Tuning a nanobody against a clostridial MarR-type protein

The target is an HTH marR-type domain-containing protein from Clostridia: MIQDYNAIPVDTLFNQLNEKANEVYKFVMLYSQYMSEQHYYGVGIPINMVEIHTLTAIEENPGITISQLASMWQRTNSALSQTATKLEQKGYIIRRKDPNNARNVQLYATESGQELSVAHKAYDTMNVTQTLQELSRSCTPQQIDNFFYVLHAYIQLLEQDQE

The starting binder is a 119-residue nanobody: QVQLVESGGGLVQAGGSLRLSCAASGSISDRNIMGWYRQAPGKQRELVAAIASNGLTYYADSVKGRFTISRDNAKNTVYLQMNSLKPGDTAVYYCNLYDNPHISPESYWGQGTQVTVSS

Predicted structure:
Amino acid sequence: MIQDYNAIPVDTLFNQLNEKANEVYKFVMLYSQYMSEQHYYGVGIPINMVEIHTLTAIEENPGITISQLASMWQRTNSALSQTATKLEQKGYIIRRKDPNNARNVQLYATESGQELSVAHKAYDTMNVTQTLQELSRSCTPQQIDNFFYVLHAYIQLLEQDQE
Amino acid sequence: QVQLVESGGGLVQAGGSLRLSCAASGSISDRNIMGWYRQAPGKQRELVAAIASNGLTYYADSVKGRFTISRDNAKNTVYLQMNSLKPGDTAVYYCNLYDNPHISPESYWGQGTQVTVSS
Repeated sequence: MIQDYNAIPVDTLFNQLNEKANEVYKFVMLYSQYMSEQHYYGVGIPINMVEIHTLTAIEENPGITISQLASMWQRTNSALSQTATKLEQKGYIIRRKDPNNARNVQLYATESGQELSVAHKAYDTMNVTQTLQELSRSCTPQQIDNFFYVLHAYIQLLEQDQE
Repeated sequence: QVQLVESGGGLVQAGGSLRLSCAASGSISDRNIMGWYRQAPGKQRELVAAIASNGLTYYADSVKGRFTISRDNAKNTVYLQMNSLKPGDTAVYYCNLYDNPHISPESYWGQGTQVTVSS
């Protein structure tokens, strides 16, 4: 339901908006911590969420470049290059120069990187499903769907500010 | 501080069945994923099947319809029923516990149990 903010006393509106902003701050802080946590799939080499999602993108797009990954995920080439270096050091990807264009460095998953990516996709699906089931205990399907609609709109608003 | 003990491996002729068990002991959160991986000589370790604490399952394409994973949450024990075994299923099978996947996740491994399928 659309709330008429013009009908609410200024002091009451301020308190209500401040509480909403604090919820967003708390969610971002908790989710950032979750994203930085180490995860253990396969042979026990720890990997974080940024690294494992980057590995899966390479596994699903053989020959992708750093620039293409950066564009896909709205990250800098420097940040993606650092992530790719870590994955290469862990033995999960390799780099190859395009024989027809030496400036074009292409990324590929190794066999161990492919197995890790498969495990990640399975576990991520299971973990997301568990989260949605926990939310369903206190939220309706419409509330959950509406959250994702609003989140998508908010992401687009933030992307427009960055041009 | 979590220990995993696998059992149930062995030698079986093609077309036969085996049942693997893995008991987890120690401090384990209510939200976890238990699974079975396998590694044949000269091959990478691969995920075979997994089951979440809420009962959701995953199976690799190579074992769908032949293997069934189940768990007893009260005993923190996972089972893998392996039917219609093929020589290609020959491997060391490892139990895995992926504990608390969204808050300080921890991963634990068993020592492995050999499964050999003769033609």

The site has two parts. A helical stretch of the target presents A122, Y123 and M126 beside the polar N127, Q130, T131 and E134, while a target loop runs from E37 to V43. The nanobody meets them with all three CDR loops and part of its framework. Numbering is sequential along each chain, with no antibody scheme applied. Every structure and outcome here is a computed prediction rather than a lab measurement.

1. The first mutant is R31L, in CDR1, where the arginine hydrogen-bonds to target N127 and T131 and rests against Q130. Incorporating R31L is predicted to reduce affinity. Leucine only grazes target Q130 and E134. Its side chain cannot form hydrogen bonds, which probably makes it a poor partner for this polar patch.

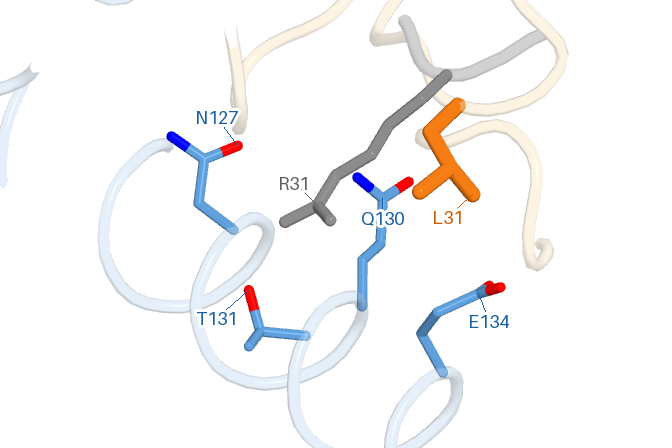
R31L, with the old side chain in gray, the new one in orange, and target N127, Q130, T131 and E134 in blue. Only one of the repeated predictions is pictured each time, with dashes for its possible hydrogen bonds; a bond that most other predictions lack is treated as absent in the text.

2. N54Y replaces a CDR2 asparagine that touches target Q130 and hydrogen-bonds to Q133. Introduced into the running best, it produces a loss in predicted binding. The tyrosine lies against target T129, Q130 and Q133 and bonds to the M126 backbone. However, binder R31 and S53 lose their bonds to target N127 and Q130 respectively, so fitting the ring may cost more than it returns.

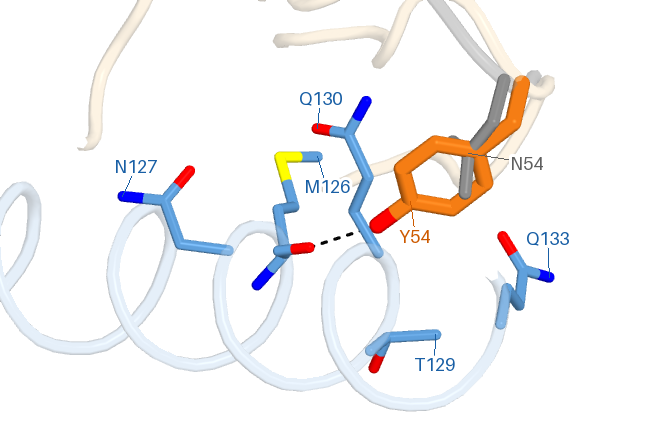
N54Y with target M126, N127, T129, Q130 and Q133.

3. A52Y changes a CDR2 alanine that sits against target Q130. With it in place, the modelled binder appears to underperform the running best by a wide margin. No reliable bound arrangement emerges, so there are no new contacts to read. Plausibly, a ring cannot fit where a methyl group meets the helix.

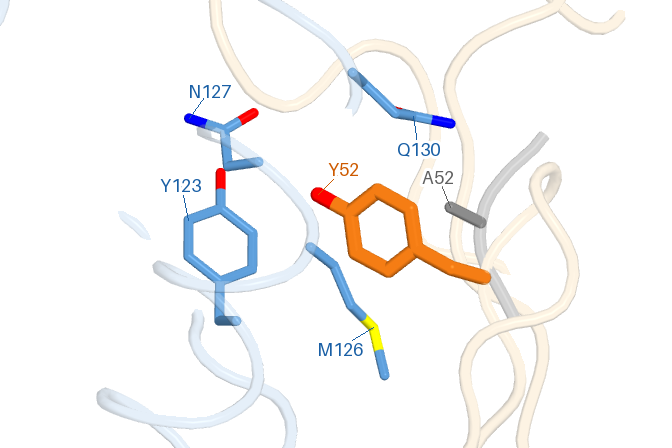
A52Y with target Y123, M126, N127 and Q130.

4. R31G+N96S+Y98R alters the CDR1 arginine and two CDR3 residues: N96, which grazes target Y123, and Y98, which leans on that ring and hydrogen-bonds to target H39. Introduced into this binder, the trio is a setback for predicted binding. R98 keeps both partners and adds target Y41, S96 stays marginal, and G31 offers only a backbone bond to target Q130. Losing the R31 network is a likely factor, though the swaps are not separated.

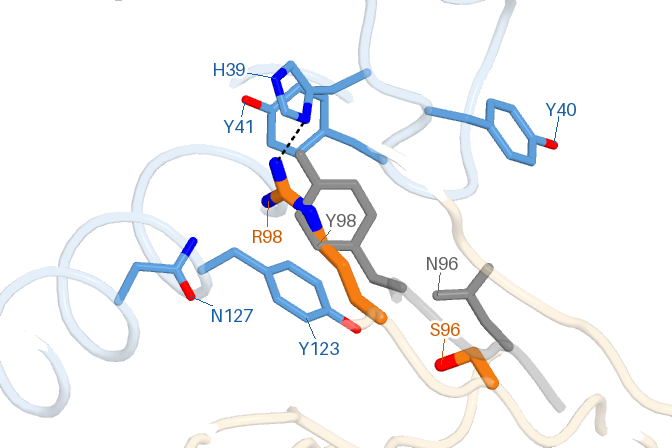
Y98R and N96S with target H39, Y40, Y41, Y123 and N127.

5. A52L+Y98G+S104P changes the alanine against target Q130, the tyrosine bridging target H39 and Y123, and a CDR3 serine that brushes target E37. The model suggests that this leaves affinity far lower than before. The binder cannot be placed with confidence. Crowding at 52, a cavity at 98 or a stiffened loop could each be responsible.

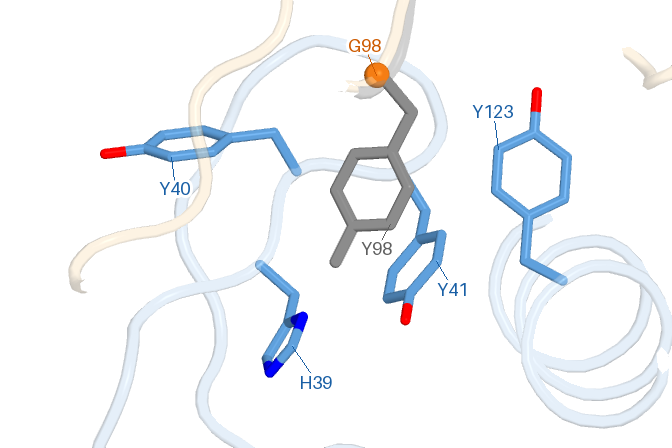
Y98G laid onto the earlier design's pose, with target H39, Y40, Y41 and Y123.

6. N32L+I33W+I51T spans CDR1 and CDR2. I33 nestles against target Y123 and M126, while N32 and I51 only skim target Q130 and M126 respectively. Incorporating these swaps is expected to reduce affinity sharply. No dependable complex results. Tryptophan may be too large for the isoleucine's space, but the other swaps could also matter.

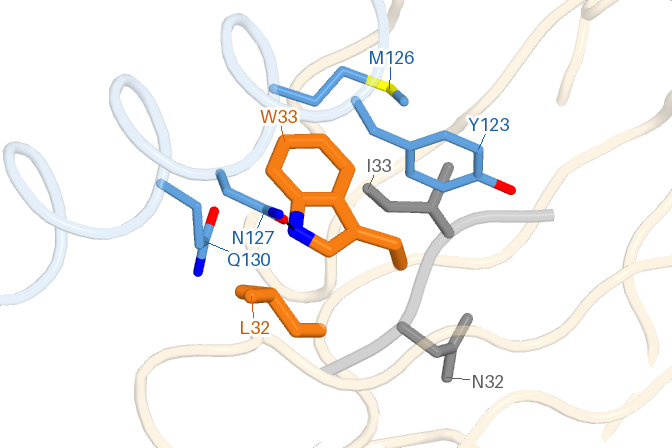
I33W and N32L with target Y123, M126, N127 and Q130.

7. G35D+N54M+N96Y makes one swap in each CDR. G35 and N96 lie just within reach of target Y123, and N54 bonds to target Q133. Introduced into the running best, the set produces a large loss in computed binding. The pose is too uncertain to explain why, although new charge and bulk near target Y123 are reasonable suspects.

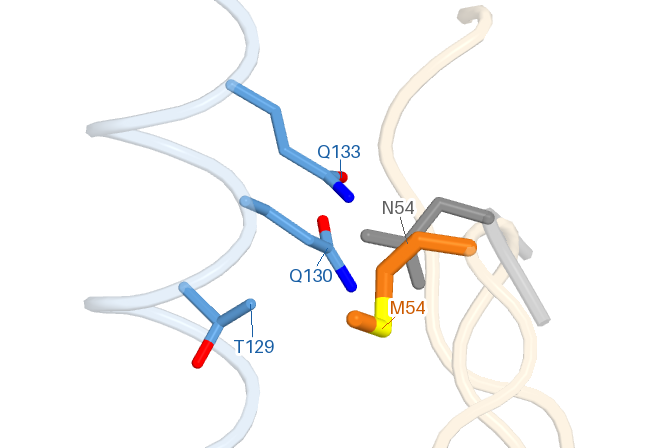
N54M with target T129, Q130 and Q133.

8. A52M puts a long, flexible side chain in place of the alanine against target Q130. With this swap, the binder is predicted to fall far short of the running best. It has no trustworthy pose. Tyrosine and methionine each fare badly alone, which points to size as the problem.

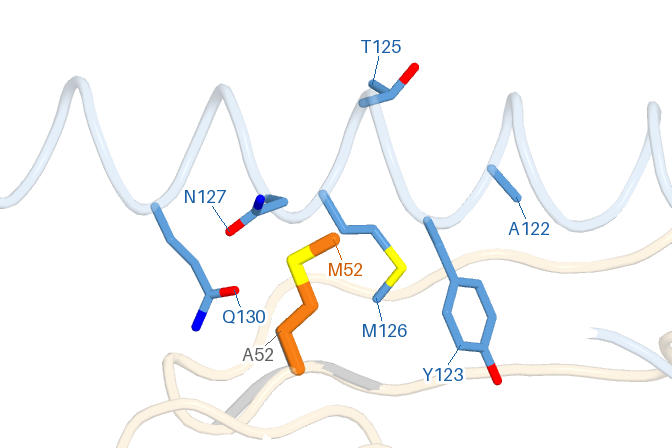
A52M laid onto the earlier design's pose, with target residues including Y123, M126, N127 and Q130.

9. Y58L replaces the CDR2 tyrosine lying over target A122. Introduced into this binder, it is a major setback for modelled binding. The prediction settles on no clear complex. A small alanine leaves a shallow spot on a helix, which a broad ring may cover better than a branched leucine.

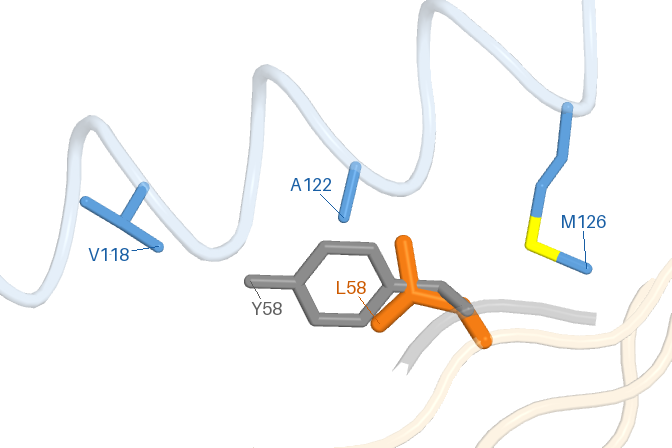
Y58L with target V118, A122 and M126.

10. L56I+Y58F+P105S changes the CDR2 leucine on target M126 and T129, the tyrosine on target A122, and a CDR3 proline against target E37 and H39. The model suggests that this leaves affinity higher than before, and the mutant becomes the running best. I56 touches its partners more lightly, F58 still covers target A122, and S105 hydrogen-bonds to target H39. Binder N100 and H102 also gain bonds to target N127 and E134 respectively, though R31 and P101 give up some contact with N127. Removing the proline may let CDR3 settle differently, but no single swap can take the credit.

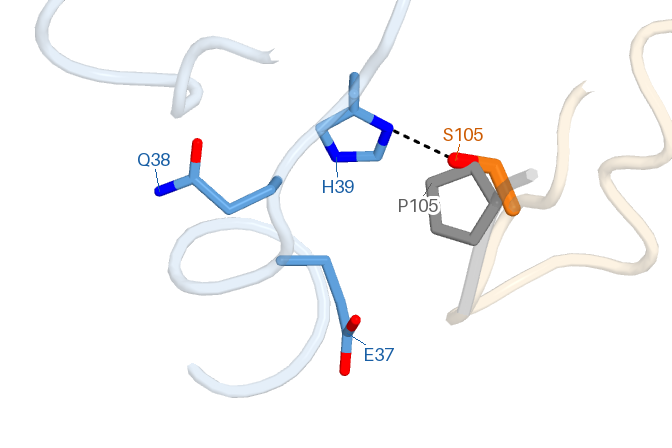
P105S with target E37, Q38 and H39.

11. H102L+I103L+S107A lies entirely in CDR3, where H102 bonds to target E134, I103 touches target L30 and Q33, and S107 meets target Y40. Incorporating all three is predicted to leave affinity about the same, so they are not kept. Both leucines make only glancing contacts, A107 stays on target Y40, and R31 regains a bond to target N127. That bond may offset the losses, or these positions may simply be tolerant.

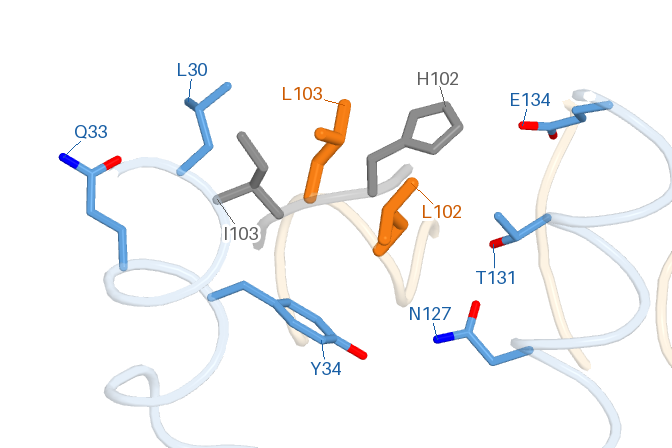
I103L and H102L with target L30, Q33, Y34, N127, T131 and E134.

12. I56L+Y98R+H102Y changes the isoleucine skimming target M126 and T129, the tyrosine between target H39 and Y123, and the histidine bonded to target E134. Introduced into the running best, it produces a loss in predicted binding. L56 sits closer, and Y102 trades target E134 for Y34. R98 holds target H39 and reaches Y41 but leaves Y123, as do binder L47 and A50, while N100 loses its bond to target N127. Looser packing around Y123 and the missing bonds may both contribute.

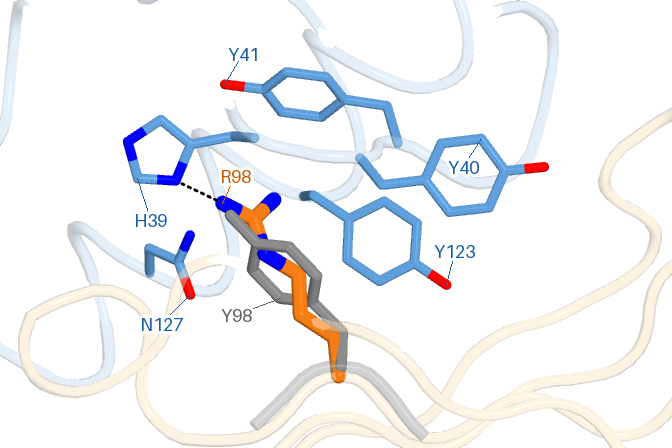
Y98R with target H39, Y40, Y41, Y123 and N127.

13. F58L replaces the phenylalanine covering target A122. With it in place, the modelled binder appears to underperform the running best. Leucine still reaches A122, but other contacts slip, including binder A50 on target Y123 and binder Y37 on target Y41. Together with Y58L, this suggests that a ring here helps seat the whole nanobody.

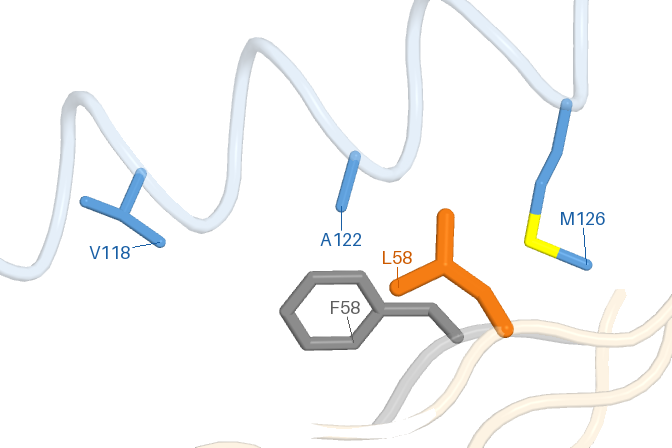
F58L with target V118, A122 and M126.

14. R31L returns in the newer background, where the arginine bonds to target T131 and the N127 backbone and forms a salt bridge with E134. Introduced into this binder, it is a severe setback for predicted binding. Leucine merely rests against target E134, and binder H102 loses its bond to that glutamate. The lost charge pairing may explain why the penalty is larger this time.

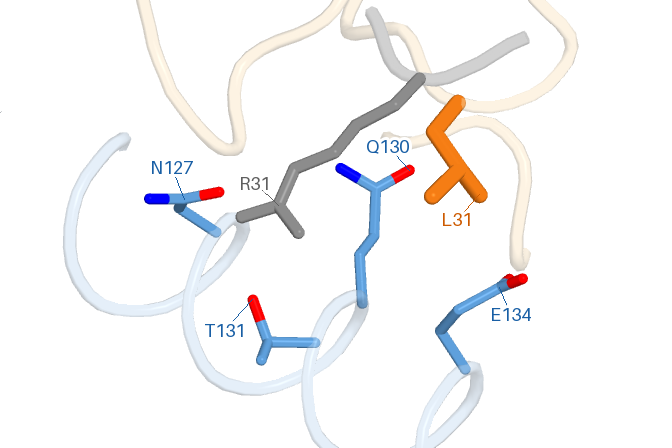
R31L with target N127, Q130, T131 and E134.

15. S104K changes the CDR3 serine that brushes target E37. The model suggests that it leaves affinity higher than before, and the swap is carried forward. The longer lysine lies against E37. Extra contact and a positive charge near the glutamate probably help, although no salt bridge is seen.

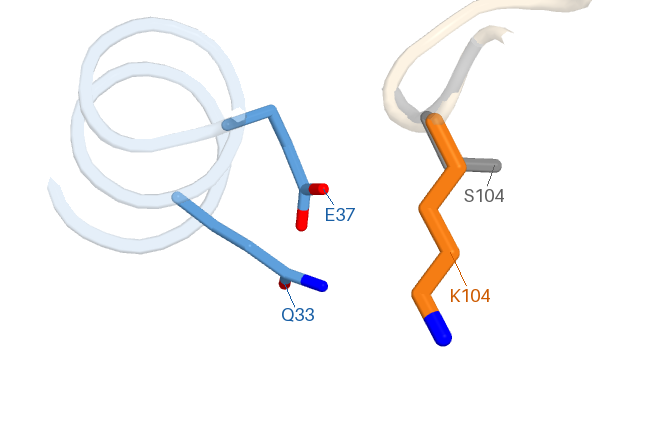
S104K with target Q33 and E37.

16. S53N replaces a CDR2 serine that hydrogen-bonds to target Q130. Incorporating S53N is expected to boost affinity, and it is kept. Asparagine preserves the bond, and binder N100 and the N32 backbone now bond to Q130 too, while N54 releases target Q133. The amide may hold the glutamine where several partners can reach it.

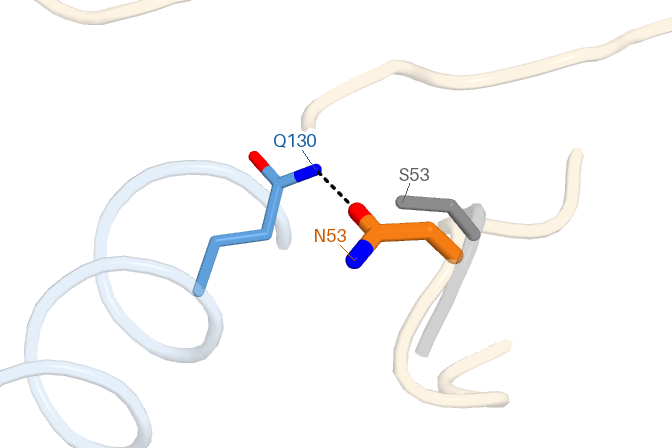
S53N with target Q130.

The best design overall carries S53N+L56I+Y58F+S104K+P105S. Its interface is modelled with confidence, and it is predicted to bind far better than the starting nanobody.

Its sequence is: QVQLVESGGGLVQAGGSLRLSCAASGSISDRNIMGWYRQAPGKQRELVAAIANNGITFYADSVKGRFTISRDNAKNTVYLQMNSLKPGDTAVYYCNLYDNPHIKSESYWGQGTQVTVSS

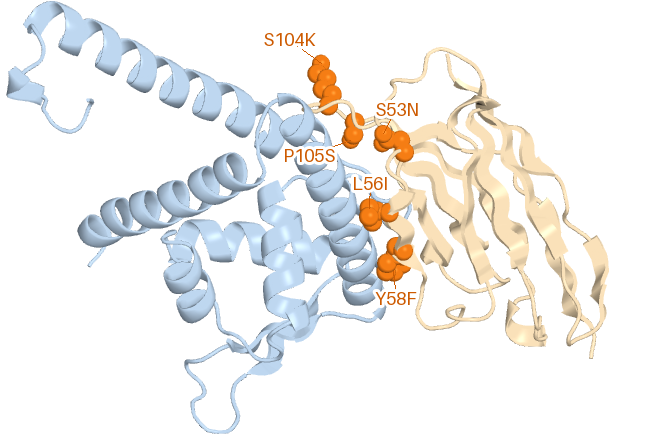
The final complex, with the target in pale blue, the binder in pale orange, and side chains that differ from the start as orange spheres.

So what does this target want? At the polar end of its helix, the predictions favor hydrogen-bonding partners from all three CDRs. Binder R31 is the clearest case, engaging target N127, T131 and E134, while binder N53, N100 and the N32 backbone gather around target Q130.

Along the more hydrophobic stretch, they favor a close fit: a small alanine at binder position 52, an aromatic ring at 58 over target A122, and binder I33, Y37, L47, A50 and Y98 around target Y123, though that last group is never probed by single swaps. At the target loop, they favor lysine at binder 104 beside E37 and, on the evidence of a combined mutant, serine at binder 105 beside H39.

The swaps to avoid, according to the predictions, are leucine at binder 31 or 58, bulky side chains at 52, and tyrosine at 54, where new contacts come at the expense of neighboring hydrogen bonds.